Reading nanobody mutations against a DksA/TraR zinc finger protein

The target is a bacterial zinc finger DksA/TraR C4-type domain-containing protein.

Target sequence: MTQAQLAVWRDRLLTDWAQVREELIGQLKACRRDEWAEQVDHCERDQLVDLTSRLDLPKVEQSVARLKRIDAALCQMDLGLYGLCSDCEEPLAIERLEQDPTLQRCPRCEARYRKGFHAHEL

Starting nanobody, numbered sequentially along its chain: QWQLVESGGGLVQAGGSLRLSCTASGFTSSYDLMGWYRQTAGNEREWVAFIISSGLMIYADSVKGRFTISRDNAKNTVYLQMNSLKPEDTAVYYCATASKSTGGEFSWGQGTPVTVSS

Predicted complex (target, then binder):
Amino acid sequence: MTQAQLAVWRDRLLTDWAQVREELIGQLKACRRDEWAEQVDHCERDQLVDLTSRLDLPKVEQSVARLKRIDAALCQMDLGLYGLCSDCEEPLAIERLEQDPTLQRCPRCEARYRKGFHAHEL
Amino acid sequence: QWQLVESGGGLVQAGGSLRLSCTASGFTSSYDLMGWYRQTAGNEREWVAFIISSGLMIYADSVKGRFTISRDNAKNTVYLQMNSLKPEDTAVYYCATASKSTGGEFSWGQGTPVTVSS
């Protein structure tokens, strides 16, 4: 990916991050966890994944998993590795990154990951 | 050096349509991508829609199905057809482009204001 493409994809990820953070705050308030919602609202972005890893609420599990995927993608950008398969390092098709900016694996490595790994490690 | 000329902004009622255009002038170029950001008062610019040199078109979720980006490569021009406009679309719309000759950095237009009244 070029620097301009990376800038657009980074802005997409930051927009998604902000939206998921707002959704998580709403979910925590709906579960009467206002103190957690306040902590999430005031937490810096680089600390939010660690903070949310302490949550033990099934209702927010999907939002927390989404935050983790976005954070991983942003970290890959910082390392100069965004857009490469995490397993084989082949370039991911930009069309697939358009559909899911948090995509980590090419189709072949994704299939191997699912077959060789018990999917309960979520 | 790039010069970006934006046009088509203005005042429109909710549910209405506008067509923005952006022409890159001042040199011949192969573009990596060209498209639009927008900015509301007190906020950072947010991406809206882009065309990549391959022809891939990308849209922010907030505008999918309502906005259509297109290009005329012979004129180095990109268009943004904005339909079903909402008051939330009120912003200054900035054309942005990058090419290999700029090292992949964005060049920005001056912005064209769009106001959507309820």

Every structure and binding outcome below is a computed prediction based on a modeled interface, and none has been measured.

If we mutate the binder's D to L at position 32, in CDR1, should we expect an improvement?

Result: No, expect a steep decline. In the template, meaning the best design so far, D32 hydrogen bonds to target T2 and rests against T2 and Q5. The variant has no reliable modeled pose. A leucine side chain cannot form hydrogen bonds, which probably makes it a poor partner for these polar residues.

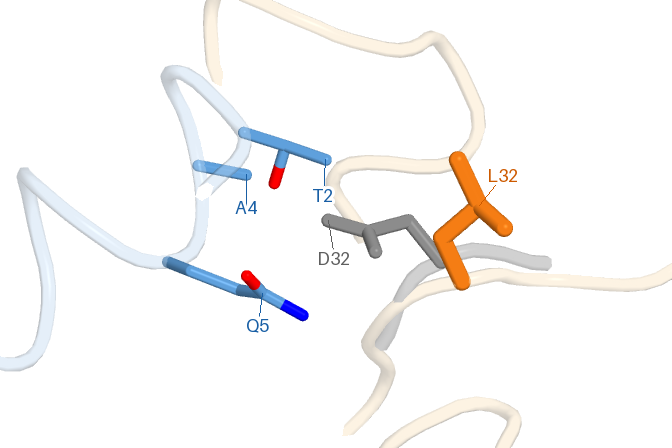
D to L at position 32, overlaid on the template's pose, with the old side chain gray, the new one orange and target T2, A4 and Q5 blue. In every panel, a dashed line is a polar contact in that particular model; the text follows the consensus of the predictions, so the two can differ.

How does the variant with L to Y at position 56, in CDR2, compare with the template in affinity?

Result: It is predicted to fall far short. Binder L56 lies against target I94 and E95, in a helix, while the tyrosine variant cannot be placed with confidence. Leucine's branched hydrocarbon may suit I94 better than a rigid ring with a polar tip.

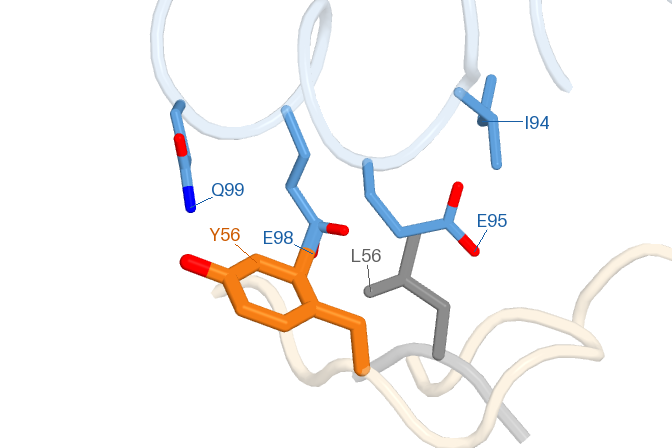
L to Y at position 56, with target I94, E95, E98 and Q99.

For binding to the target, is F to Y at position 106, in CDR3, an upgrade or a downgrade?

Result: A large predicted downgrade. Binder F106 covers target A4 and V8, two nonpolar residues one helical turn apart. No dependable pose emerges with tyrosine. Its added hydroxyl may crowd this patch or be buried without a hydrogen-bonding partner.

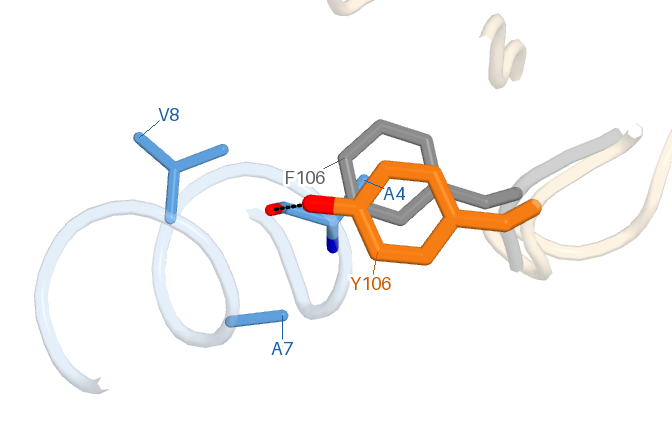
F to Y at position 106, with target A4, A7 and V8.

Should we expect M to T at position 57, in CDR2, to improve the binder?

Result: No, expect a large decline. Binder M57 only grazes target E98, and the variant's placement is uncertain, so contacts do little to explain this. Threonine branches close to the backbone and might disturb the neighboring binder residues L56 and I58, which both meet the target.

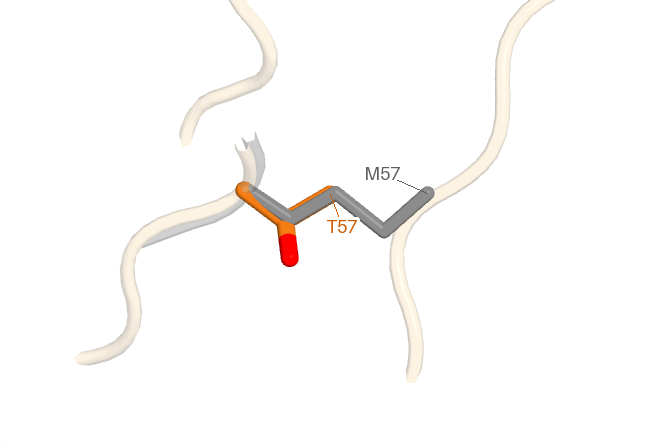
M to T at position 57, overlaid on the template's pose.

With L to F at position 33, in CDR1, how does affinity compare with the template's?

Result: Predicted affinity falls far below it. Binder L33 sits against the methyl group of target A4, and the variant finds no convincing pose. Phenylalanine keeps the position nonpolar, so the likely difficulty is fitting a broad, flat ring so close to the target helix.

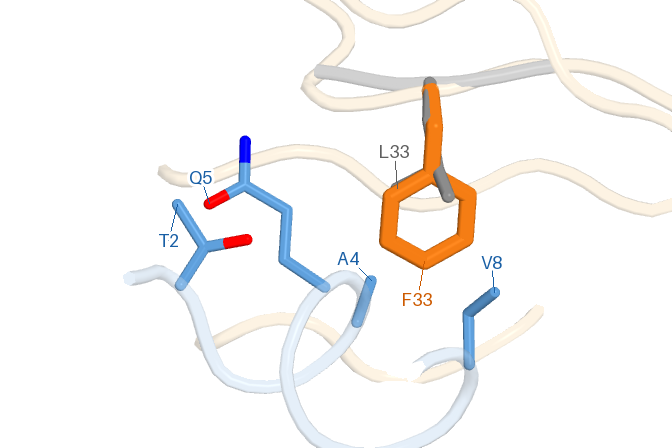
L to F at position 33, overlaid on the template's pose, with target T2, A4, Q5 and V8.

Is F to W at position 106, in CDR3, an upgrade or a downgrade for binding?

Result: A severe downgrade is predicted. The template's phenylalanine lies over target A4 and V8, but with tryptophan the complex is not modeled reliably. Like tyrosine, tryptophan adds both bulk and a polar group, suggesting that this patch prefers a compact, wholly nonpolar ring.

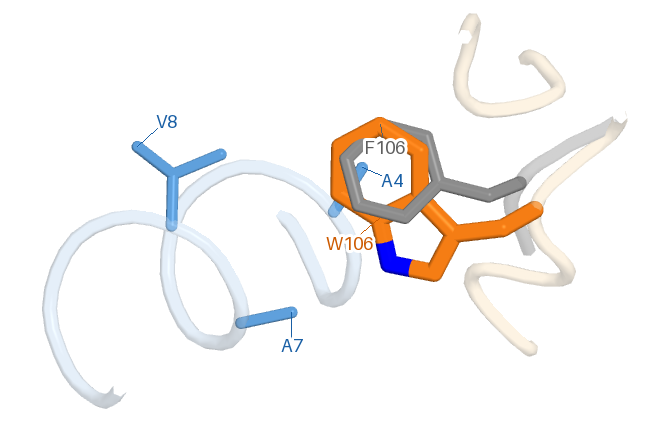
F to W at position 106, overlaid on the template's pose, with target A4, A7 and V8.

If we introduce T to S at position 102, in CDR3, should the binder improve?

Result: No, expect a sharp decline. Binder T102 makes no consistent contact with the target, and the serine variant has no trustworthy pose. The contacts do not explain why removing one methyl group costs so much, though an effect on loop shape is possible.

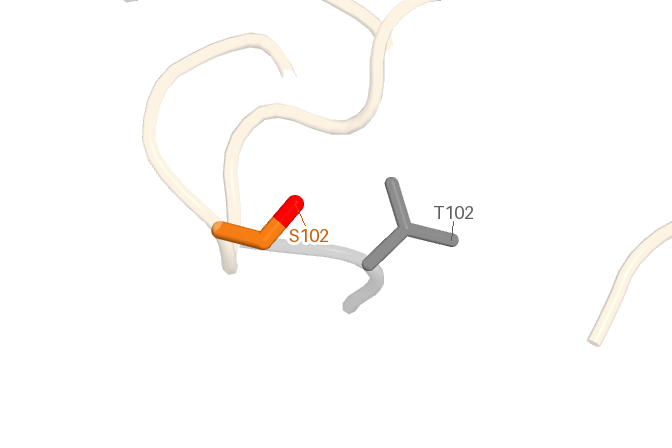
T to S at position 102, overlaid on the template's pose.

How does G to Y at position 104, in CDR3, compare with the template for binding?

Result: It is predicted to bind far more weakly. The backbone of binder G104 hydrogen bonds to the backbone of target A4, which requires a close approach. The variant cannot be positioned reliably, perhaps because a large ring has no room where glycine carries only a hydrogen.

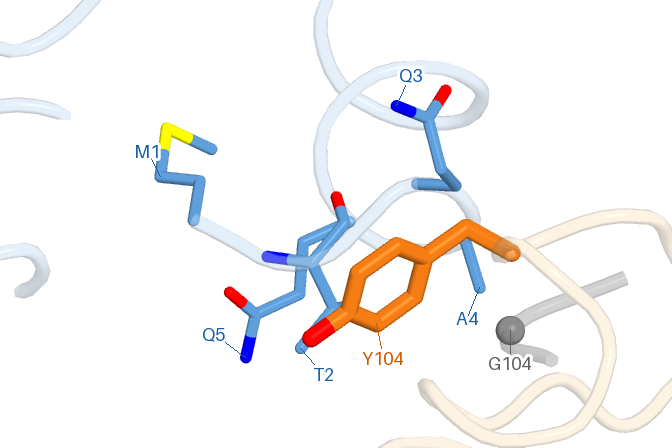
G to Y at position 104, overlaid on the template's pose, with target M1 through Q5.

For binding, is L to W at position 56, in CDR2, an upgrade or a downgrade?

Result: A predicted downgrade. Leucine's contacts with target I94 and E95 give way to an uncertain pose. The loss is milder than with tyrosine even though tryptophan is larger, so size alone cannot be the reason. Both results are consistent with a preference for an aliphatic shape here.

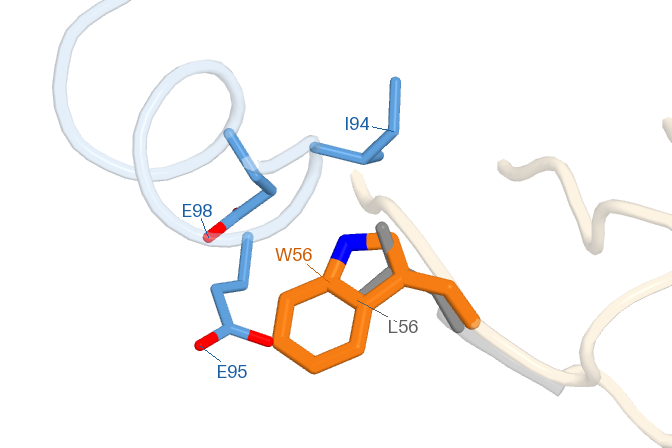
L to W at position 56, with target I94, E95 and E98.

Would mutating I to F at position 58, in CDR2, be expected to improve the binder?

Result: No, a large decline is expected. Binder I58 nestles against target W9 and E98, bridging two helical segments. A ring beside W9 could in principle stack with it, but no credible pose appears. The space between the segments may suit the more compact isoleucine.

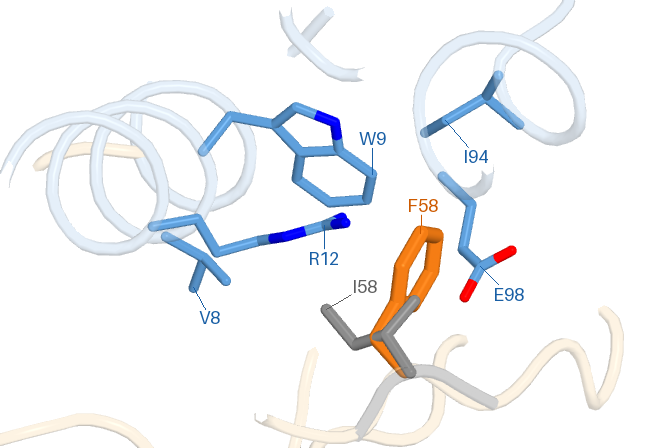
I to F at position 58, overlaid on the template's pose, with target V8, W9, R12, I94 and E98.

Where does the variant with L to Y at position 33, in CDR1, stand against the template in affinity?

Result: It is predicted to trail far behind. Leucine contacts target A4, whereas tyrosine leaves the binding arrangement unresolved. Both phenylalanine and tyrosine fare badly here, which points to the ring they share more than to the hydroxyl.

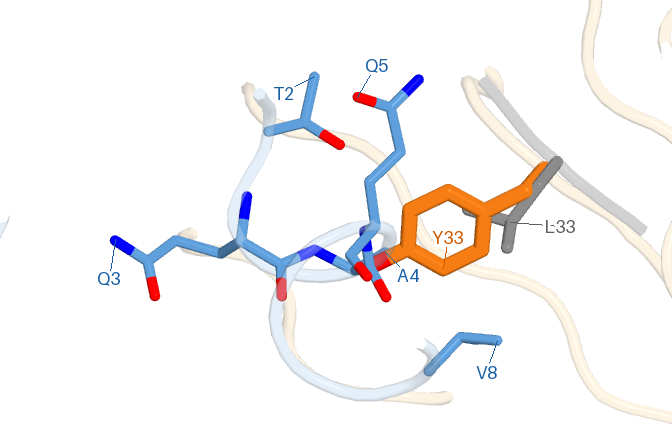
L to Y at position 33, overlaid on the template's pose, with target T2 through Q5 and V8.

Is F to I at position 50, in CDR2, a step up or down for binding?

Result: A predicted step down. Binder F50 presses against target V8, and the isoleucine variant lacks a well-defined pose. Isoleucine is also hydrophobic, but it is shorter and probably cannot cover the valine as a ring does. The starting design remains the template.

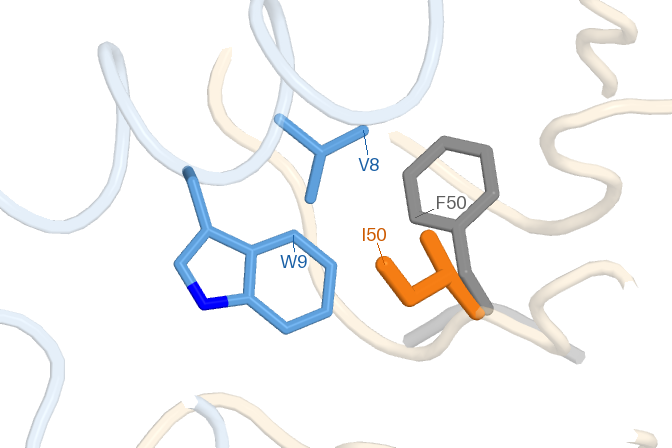
F to I at position 50, overlaid on the template's pose, with target V8 and W9.

If we introduce M to S at position 34, in CDR1, should we expect the binder to improve?

Result: Yes, improvement is expected. Neither methionine nor serine touches the target consistently, and the backbone hydrogen bond between binder G104 and target A4 is lost, so these contacts do not explain the gain. This position usually faces into the nanobody fold, where a smaller residue might let nearby loops settle differently. S34 is carried forward in the new template.

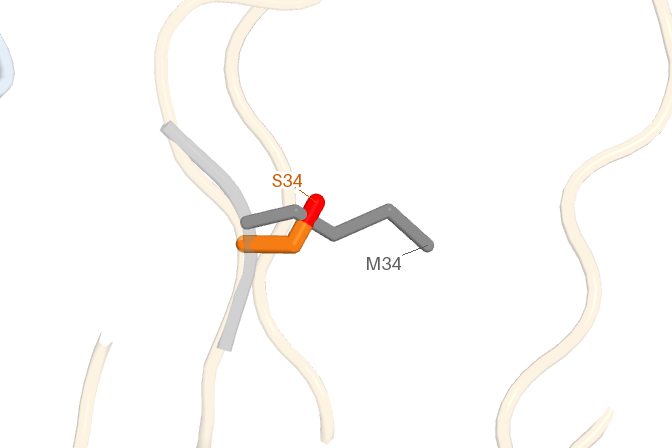
M to S at position 34 of the binder.

How does adding M to F at position 57, in CDR2, compare in affinity with this template?

Result: It is predicted to fall far short. Phenylalanine, like methionine, only brushes target E98. Elsewhere, however, binder D32 loses a hydrogen bond that it makes to target Q5 in this template, and binder L56 loses its packing against target I94. Together with the threonine result, this suggests that M57 helps position other residues.

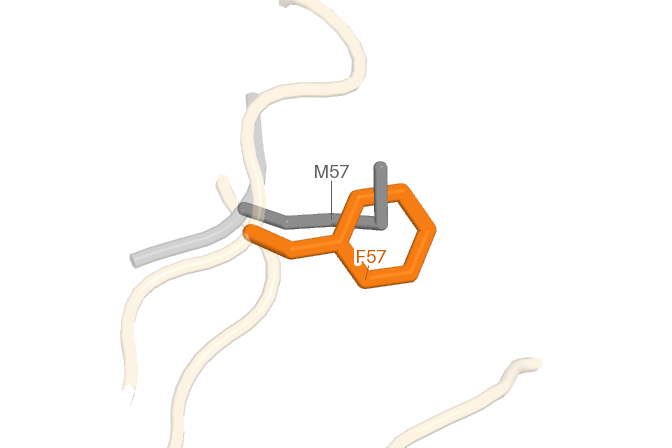
M to F at position 57 of the binder.

For binding to the target, is G to I at position 104, in CDR3, an upgrade or a downgrade?

Result: A large downgrade is predicted. In this template, binder G104 only skims target Q3 and A4, yet isoleucine leaves no reliable pose. As with tyrosine, the added side chain may obstruct the approach or restrict a backbone bend that glycine allows.

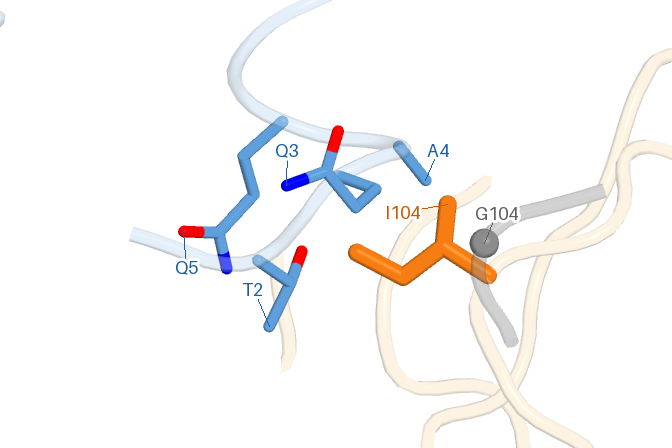
G to I at position 104, overlaid on the template's pose, with target T2 through Q5.

Should we expect I to L at position 52, in CDR2, to improve the binder?

Result: Yes, expect an improvement. Binder I52 leans on target W9, while L52 gives up that contact and only lightly touches target Q5 and I94. Meanwhile, binder D32 gains packing against Q5, and binder G104 recovers its backbone hydrogen bond to target A4. Moving the branch point without changing the size may let the surrounding interface seat better. L52 joins S34 in the template.

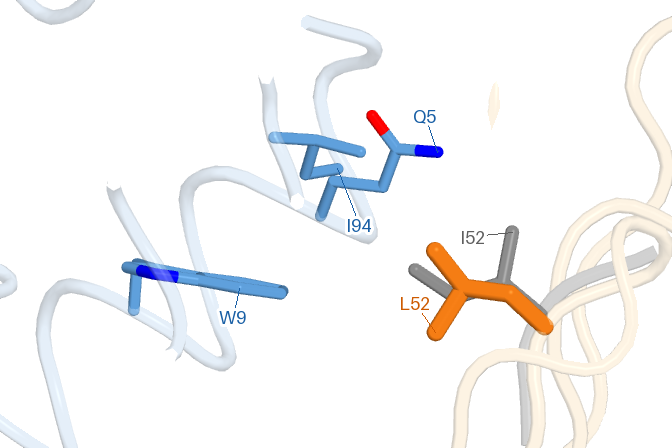
I to L at position 52, with target Q5, W9 and I94.

How does the variant with D to Q at position 32, in CDR1, compare with the template in affinity?

Result: It is predicted to be far weaker. Binder D32 now hydrogen bonds to both target T2 and Q5 and fits closely against them. Glutamine can also form hydrogen bonds, but the variant has no dependable pose. Taken with the leucine result, this suggests that aspartate's particular reach, its charge or both matter.

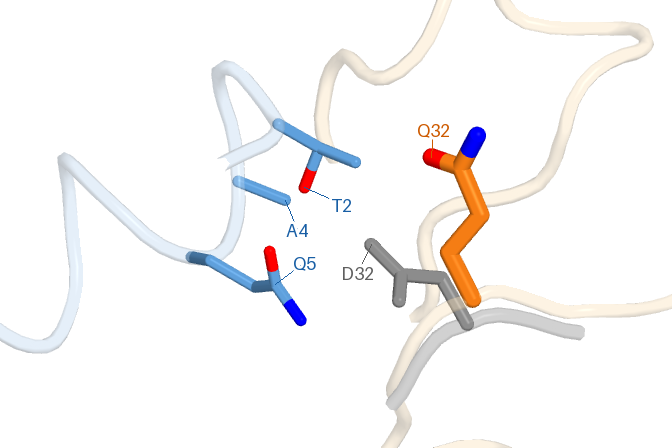
D to Q at position 32, with target T2, A4 and Q5.

The best design overall carries M to S at position 34 and I to L at position 52. It is predicted to bind far better than the starting design, with moderate confidence in its modeled interface.

Final sequence: QWQLVESGGGLVQAGGSLRLSCTASGFTSSYDLSGWYRQTAGNEREWVAFILSSGLMIYADSVKGRFTISRDNAKNTVYLQMNSLKPEDTAVYYCATASKSTGGEFSWGQGTPVTVSS

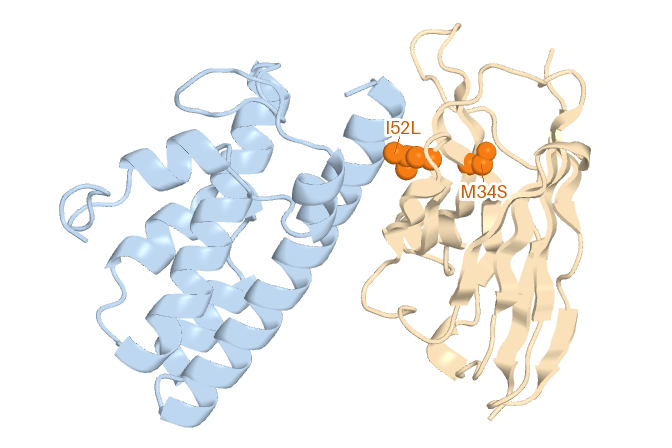
The whole final complex, with the target pale blue, the binder pale orange and the mutated side chains S34 and L52 as orange spheres.

Against this target, the predictions favor a closely fitted nonpolar surface with hydrogen bonds at its edges. Along the target's first helix, they favor leucine at binder position 33 against A4 and Q5, and phenylalanine at 50 against V8 and at 106 against A4 and V8. Aliphatic side chains suit the adjoining patch, where binder L56 meets target I94, E95 and E98, and binder I58 meets target W9 and E98.

Near the target's N terminus, the predictions favor aspartate at binder position 32 for hydrogen bonds to T2 and Q5, and glycine at 104 for a backbone hydrogen bond to A4. In the binder's framework, Y37 hydrogen bonds to target D11, W47 lies against target D11 and R12, and D61 sits near the like-charged target D16, though no variant tests these three positions.

Around these contacts, the predictions favor serine at binder position 34 and leucine at 52, while keeping M57 and T102 despite how little they touch the target. They argue against aromatic rings at 33, 56, 57 and 58, larger or more polar rings at 106, isoleucine at 50, leucine or glutamine at 32, and bulky side chains at 104.